Nanobody edits against a DUF1905 protein

The surface this nanobody covers is a patch of strands and loops with exposed aromatic side chains, on a DUF1905 domain-containing protein from Nocardioides. Every structure and ranking we discuss comes from prediction, and no affinity is measured.

The target sequence: MESAAAGGEPDGGGTWEFEAEPWPYETGSWVFVTLPEDVDEEVRLLSGPRRGFGSVRVEVSCGSSTWSTSVFPSADGFVLPLKAAVRRAELLEVGSPARFTLRLL

The starting nanobody: QVQLQESGGGLVQAGGSLRLSCTYSGQISRIMYLGWFRQAPGKERETVATIFVPTSYTQYADAVKGRFTISRDNAKDTVYLEMNSLKPEDTAVYYCASAGLNGRRGDFENWGQGTQVTVSS

Modelled complex:
Amino acid sequence: MESAAAGGEPDGGGTWEFEAEPWPYETGSWVFVTLPEDVDEEVRLLSGPRRGFGSVRVEVSCGSSTWSTSVFPSADGFVLPLKAAVRRAELLEVGSPARFTLRLL
Amino acid sequence: QVQLQESGGGLVQAGGSLRLSCTYSGQISRIMYLGWFRQAPGKERETVATIFVPTSYTQYADAVKGRFTISRDNAKDTVYLEMNSLKPEDTAVYYCASAGLNGRRGDFENWGQGTQVTVSS
Repeated sequence: MESAAAGGEPDGGGTWEFEAEPWPYETGSWVFVTLPEDVDEEVRLLSGPRRGFGSVRVEVSCGSSTWSTSVFPSADGFVLPLKAAVRRAELLEVGSPARFTLRLL
Repeated sequence: QVQLQESGGGLVQAGGSLRLSCTYSGQISRIMYLGWFRQAPGKERETVATIFVPTSYTQYADAVKGRFTISRDNAKDTVYLEMNSLKPEDTAVYYCASAGLNGRRGDFENWGQGTQVTVSS
């Protein structure tokens, strides 16, 4: 029973829910979503010291799947990779928006 | 799993230019990052430039910004380091390396054998 009104975010870690459209890199070898501008900006503000590549460690939920990964910088904002197993389990398709919950680790 | 081979090193005068090439093979669909690193005698290996393959986002060490350019030719499975305005302090063995999708550490896992660059004054 999470209180949505308690300042909007878990203490220090930051949590966001957003909708994003999966896009492919190189004929579907890799599939990503780009974080919406407002989420991207808050992740930049609330994340700690960056990893060696500028990436940020996150836990992601989509449907019934939860996994740990990183979001990676790009000119258009952070991008989140979608594992093939998660795409199959959650029926994620290129071009079809899906809902994600992202938490800073 | 991923094999990397550098070429293009050599002796060049200060102010000159050189282009390094690195061909990669094996499980290349797992590559997320490619990078160039260098190590001078008696010094720690340092990052020169990296590229995040899916978006072509590049990062450079401060010492090489504006002089070096990393680029990739996907059709040839090759990453380049174009080095301009070379200085004697750029003298080092240059290494190509790759990293996968493991975001926990971001360490480069696969390394080439290196190619020597020597910049004379």

Numbering runs sequentially along each chain, without an antibody scheme. Edits are always in the binder, and each variant is compared with the parent sequence, the best design so far.

(1) We begin with p.Tyr33Met in CDR1 and p.Leu101Tyr in CDR3. Tyr33 rests on target Phe72, and Leu101 on target Trp30, Phe72 and Pro81. The variant ranks better and becomes the parent sequence. In a shifted pose, Met33 meets target Gly54, Phe72 and Pro73, while Tyr101 lies against target Trp30, Pro81 and Lys83, hydrogen-bonding to the lysine's backbone. Either the flexible methionine or the added hydroxyl could be helping.

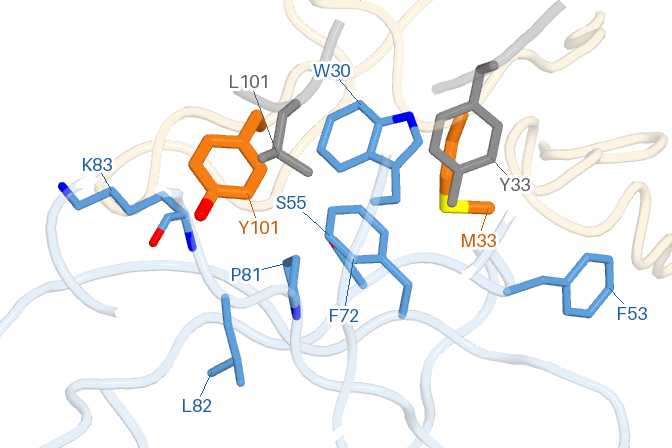
Edits p.Tyr33Met and p.Leu101Tyr, with old side chains gray, new ones orange, and target residues, including Trp30, Phe72 and Lys83, blue. These views use one predicted model apiece and draw its polar contacts as dashes; only those that persist from model to model count as bonds in the text.

(2) In CDR3, p.Gly103Leu replaces a glycine that grazes target Ser68, Thr69 and Ser70. Predicted affinity holds about level, and the parent sequence stays. Leucine only brushes target Ser55, Arg57 and Ser70, polar neighbors that probably offer it little.

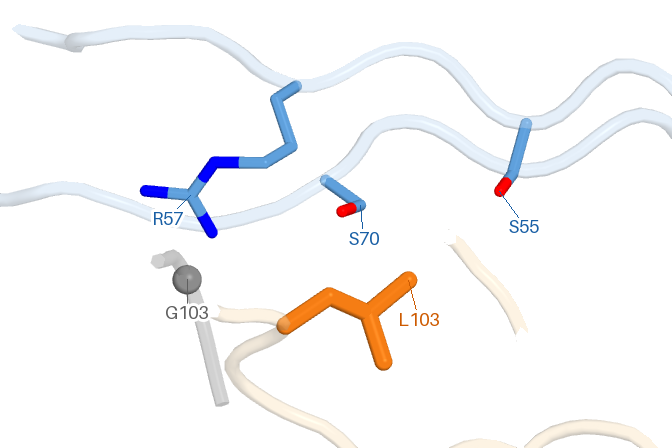
Edit p.Gly103Leu near target Ser55, Arg57 and Ser70, with the old binder overlaid on the new pose.

(3) Now take p.Tyr57Leu and p.Gln59Ile in CDR2. Tyr57 covers target Pro73, Ser74 and Ala75; Gln59 touches target Pro73 and Phe53, hydrogen-bonding to the latter's backbone. This pair ranks far worse. No reliable pose emerges, perhaps because aliphatic side chains replace neither the flat ring nor the amide.

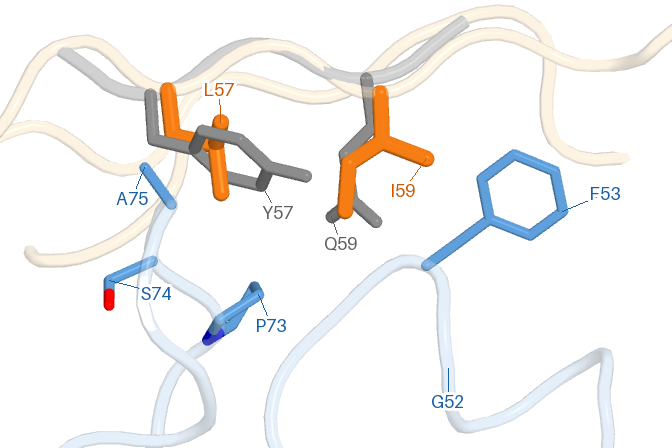
Edits p.Tyr57Leu and p.Gln59Ile with target Phe53, Pro73 and Ser74.

(4) The edit p.Met33Tyr restores the original tyrosine, alongside p.Thr55Ile in CDR2. Met33 contacts target Gly54, Phe72 and Pro73, and Thr55 hydrogen-bonds to target Ser74. Predicted affinity falls sharply, and the binder's placement becomes uncertain. Isoleucine cannot make that hydrogen bond, and tyrosine may fit the shifted pose poorly; we cannot separate the two.

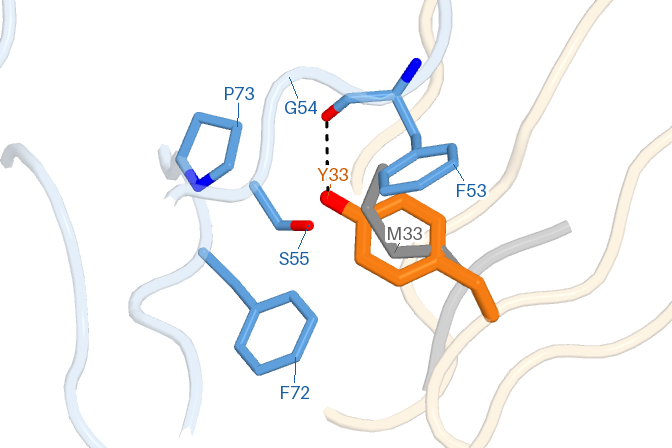
Edit p.Met33Tyr with target Gly54, Phe72 and Pro73.

(5) Two CDR3 glycines change in p.Gly103Ala and p.Gly106Ser. The first skims target Ser68 through Ser70, and the second's backbone hydrogen-bonds to target Ser55. The ranking hardly moves, so neither edit is kept. Ala103 bonds through its backbone to target Arg57, while Ser106 retains its bond and adds contact with target Val56 and Arg57. Extra contacts evidently need not improve a prediction.

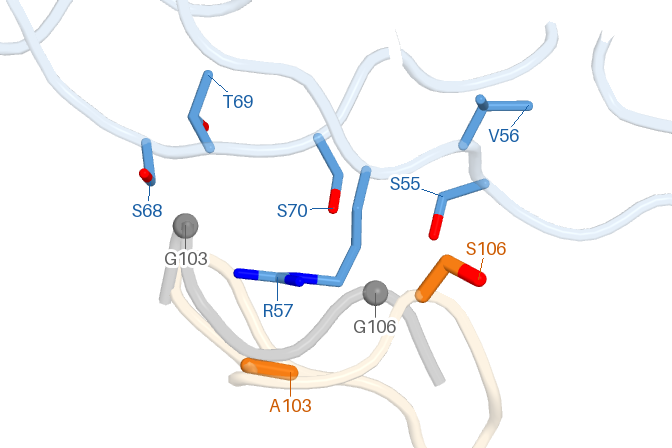
Edits p.Gly103Ala and p.Gly106Ser beside target Ser55, Val56 and Arg57.

(6) On its own, p.Thr55Asp replaces the threonine bonded to target Ser74. Predicted affinity rises, and we carry the edit forward. Asp55 hydrogen-bonds to the backbone of target Ala75, although binder Met33 loses target Gly54 and binder Gln59 loses its bond to target Phe53. A short carboxylate is a good acceptor for a backbone amide, which may explain the gain.

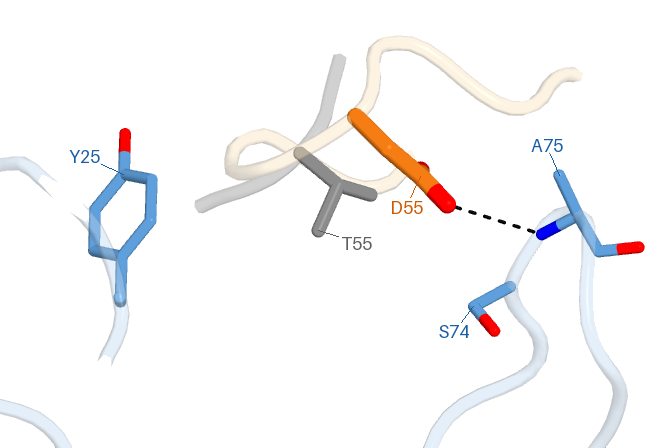
Edit p.Thr55Asp with target Tyr25, Ser74 and Ala75.

(7) Next come p.Asp55Glu and p.Gly103Pro. Asp55 holds target Ala75, and the Gly103 backbone now bonds to target Arg57. The variant ranks far worse, without a dependable pose. Glutamate may overreach, or proline, which restricts the backbone and lacks an amide hydrogen, may distort CDR3.

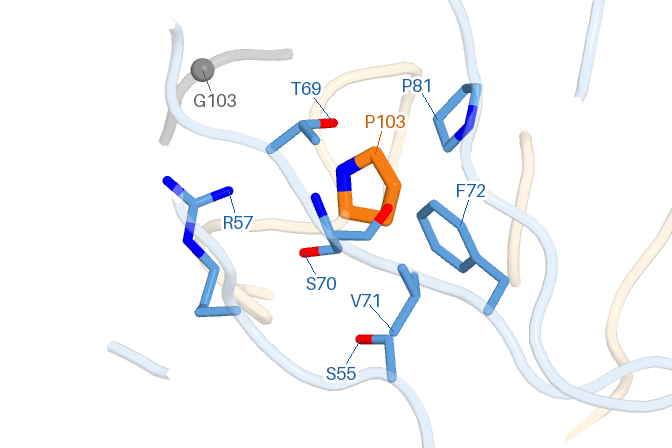
Edit p.Gly103Pro overlaid on the earlier pose, near target Arg57, Thr69 and Ser70.

(8) Within CDR2, p.Thr50Leu and p.Pro54Leu alter residues lying against target Phe53 and Tyr25, respectively. We see a large fall in predicted affinity. Both contacts survive, and Leu54 adds target Trp23 and Phe32, but binder Phe52 loses target Phe32. Added bulk, or the loss of proline's rigidity, may unsettle the loop.

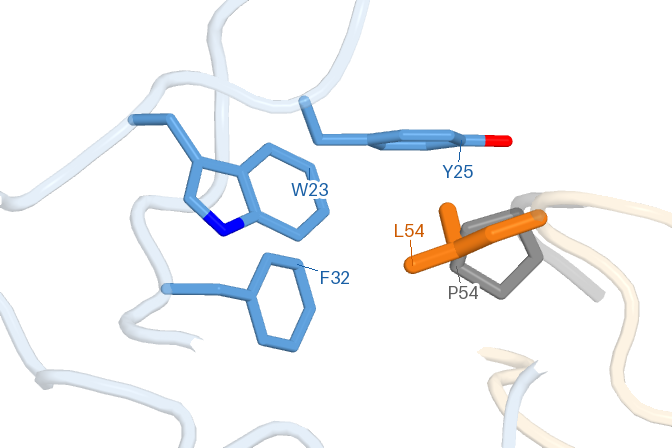
Edit p.Pro54Leu among target Trp23, Tyr25 and Phe32.

(9) Consider p.Tyr101Gln with p.Asn102Ser. Tyr101 sits against target Trp30, Pro81 and Lys83, while Asn102 has no consistent partner. The result ranks worse. Gln101 merely grazes target Trp30, and Ser102 makes only glancing contacts nearby. Lost aromatic packing is the likely cause, though it is not isolated.

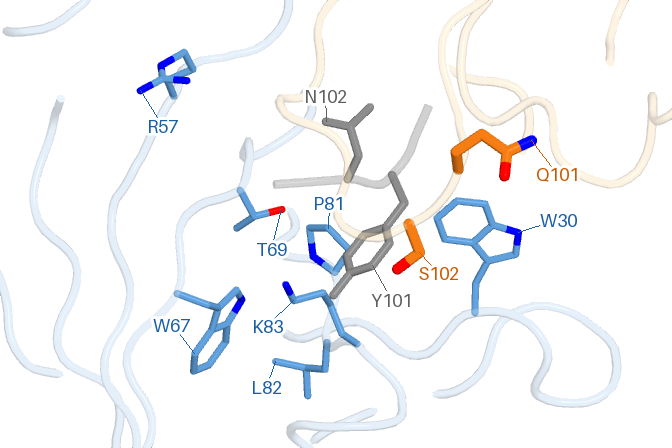
Edits p.Tyr101Gln and p.Asn102Ser with target Trp30, Pro81 and Lys83.

(10) Here p.Ser56Asp in CDR2 accompanies p.Gly100Leu in CDR3. Ser56 has no lasting target contact, and Gly100 just brushes target Phe72. Predicted affinity rises, and both edits join the parent sequence. Neither new residue steadily touches the target, so their own contacts do not explain this. Binder Tyr101 gains a hydrogen bond to target Arg87, possibly through a change in loop shape.

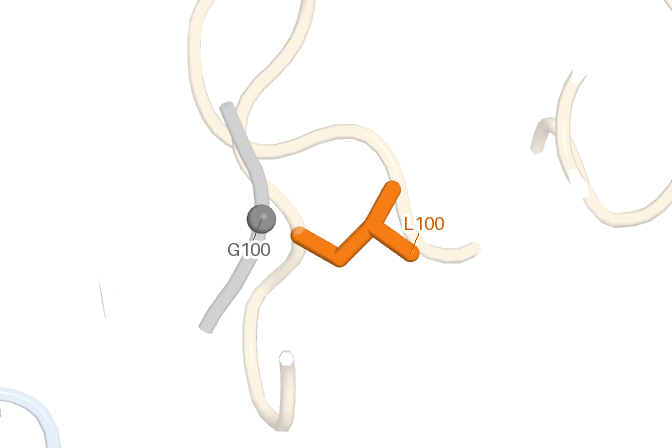
Edit p.Gly100Leu, with no target residue close enough to draw.

(11) At opposite ends of CDR3 are p.Ala99Phe and p.Asp107Glu. Ala99 touches target Phe72; Asp107 hydrogen-bonds to target Ser55 and leans on target Arg57. This variant ranks better, and both edits are kept. Phe99 contacts target Phe53 and Phe72, while Glu107 forms a salt bridge with target Arg57 and hydrogen bonds to target Thr69 and Ser70. Nearby contacts also rearrange, with binder Met33 gaining target Phe53. Ring packing and the acid's longer reach plausibly both contribute.

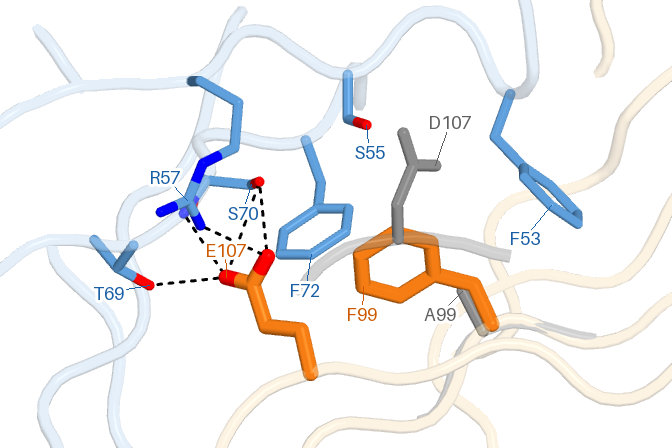
Edits p.Ala99Phe and p.Asp107Glu near target Phe53, Arg57 and Phe72, with the old binder overlaid on the new pose.

(12) With p.Phe99Asp, an acid replaces the ring touching target Phe53 and Phe72. Predicted affinity falls steeply. The binder adopts a different pose, where Asp99 hydrogen-bonds to target Tyr25. Burying a charge against those phenylalanines would probably be costly.

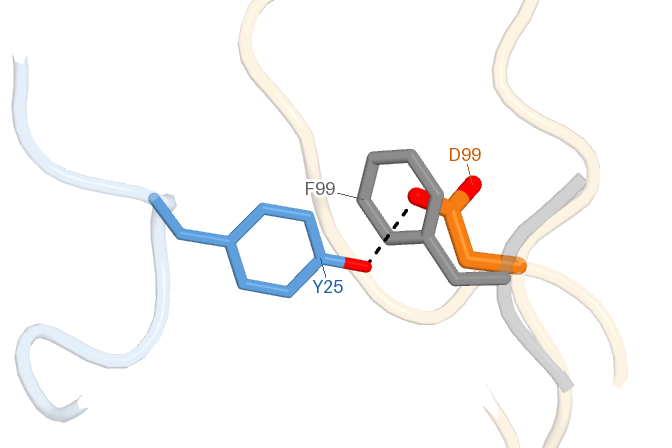
Edit p.Phe99Asp near target Tyr25, with the old binder overlaid on the new pose.

(13) The edits p.Leu34Val in CDR1 and p.Ser98His in CDR3 change residues that scarcely reach target Phe53. Together they rank far worse. Neither replacement holds a target contact. Binder Met33 and framework Phe37 lose target Phe53, while binder Thr47 and Gln59 pick it up. The edited side chains may face inward, supporting the binding surface from beneath.

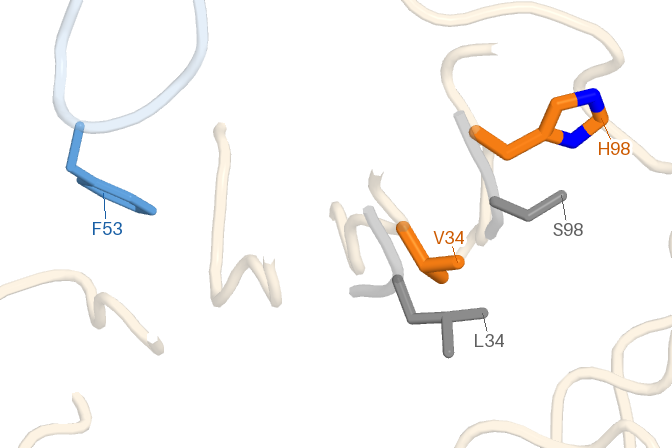
Edits p.Leu34Val and p.Ser98His with target Phe53.

(14) We turn to p.Ser29Phe in CDR1 and p.Phe52Tyr in CDR2. Ser29 skims target Trp30, while Phe52 nestles among target Phe32, Phe72, Pro73, Ser74 and Val79. The fall in predicted affinity is large. In a different pose, Tyr52 meets target Trp30 and Pro81 and bonds to the backbone of target Ser70; Phe29 makes only faint contacts. The original, mostly nonpolar pocket may reject a hydroxyl, though the new CDR1 ring could also be responsible.

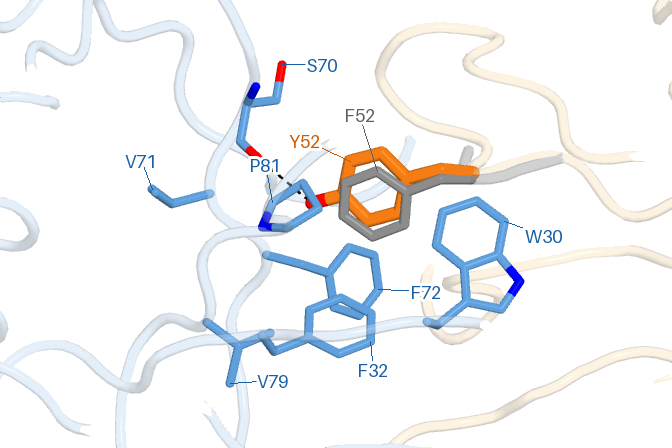
Edit p.Phe52Tyr near target Trp30, Ser70 and Pro81, with the old binder overlaid on the new pose.

(15) A single edit, p.Glu107Asn, changes the glutamate linked to target Arg57, Thr69 and Ser70. It ranks far worse. Asn107 finds no steady partner, suggesting that this site needs charge, reach or both.

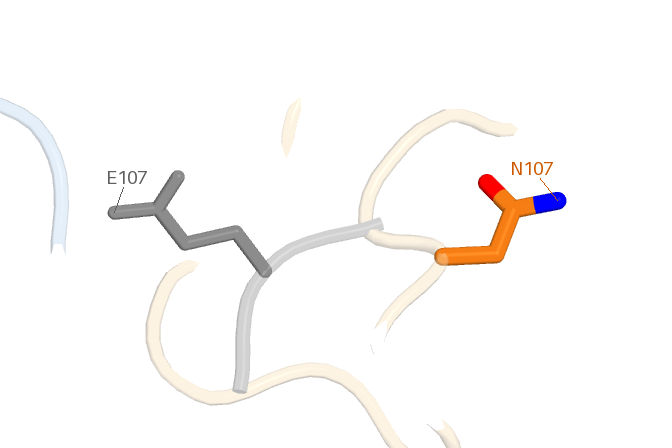
Edit p.Glu107Asn, with the old binder overlaid on the new pose and no target residue near enough to draw.

(16) Back in CDR2, p.Asp55Ser replaces the aspartate that touches target Ser74 and bonds to the backbone of target Ala75. Predicted affinity falls. The new serine bonds to target Ser74, as threonine does earlier, and binder Phe52 loses target Pro73. This target loop seems to prefer the short carboxylate to a hydroxyl.

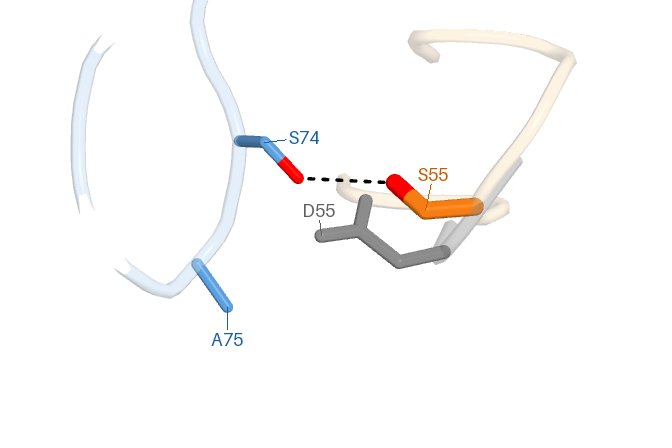
Edit p.Asp55Ser beside target Ser74 and Ala75.

(17) Now p.Pro54Ser is paired with p.Glu107Arg. Pro54 rests on target Tyr25 and Phe32, and Glu107 engages target Arg57, Thr69 and Ser70. The variant ranks far worse and cannot be placed reliably. Repulsion from target Arg57 is a plausible cause, although serine may also loosen CDR2.

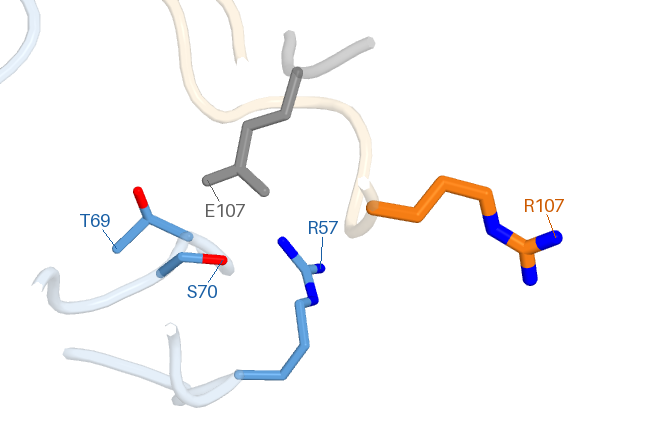
Edit p.Glu107Arg overlaid on the earlier pose, near target Arg57, Thr69 and Ser70.

The best design overall is variant 11, which ranks far better than the start and has a confidently predicted interface. It carries p.Tyr33Met, p.Thr55Asp, p.Ser56Asp, p.Ala99Phe, p.Gly100Leu, p.Leu101Tyr and p.Asp107Glu.

Its sequence: QVQLQESGGGLVQAGGSLRLSCTYSGQISRIMMLGWFRQAPGKERETVATIFVPDDYTQYADAVKGRFTISRDNAKDTVYLEMNSLKPEDTAVYYCASFLYNGRRGEFENWGQGTQVTVSS

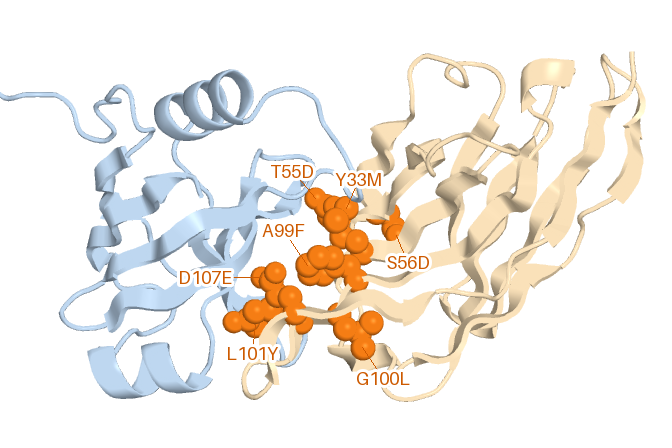
The whole final complex, with the target pale blue, the binder pale orange, and side chains that differ from the start as orange spheres.

So what does this target want? The predictions favor a nonpolar center, with binder Met33 and Phe99 against target Phe53 and Phe72, and binder Phe52 among target Phe32, Phe72 and Val79. Around it they favor rings: binder Pro54 on target Tyr25, binder Tyr57 along target Pro73 to Ala75, and binder Tyr101 on target Trp30 and Pro81. They also favor two acids of particular lengths, a short Asp55 for the backbone of target Ala75 and a longer Glu107 for target Arg57, Thr69 and Ser70. Single edits support the choices at binder positions 55, 99 and 107; the others rest on contacts and paired edits.

The same predictions argue against an acid at binder position 99, a hydroxyl at 55, and a short neutral residue, or probably a positive one, at 107. Enlarging binder Gly103 brings no predicted benefit, and binder Leu34 and Ser98 appear best left alone, even though they hardly meet the target.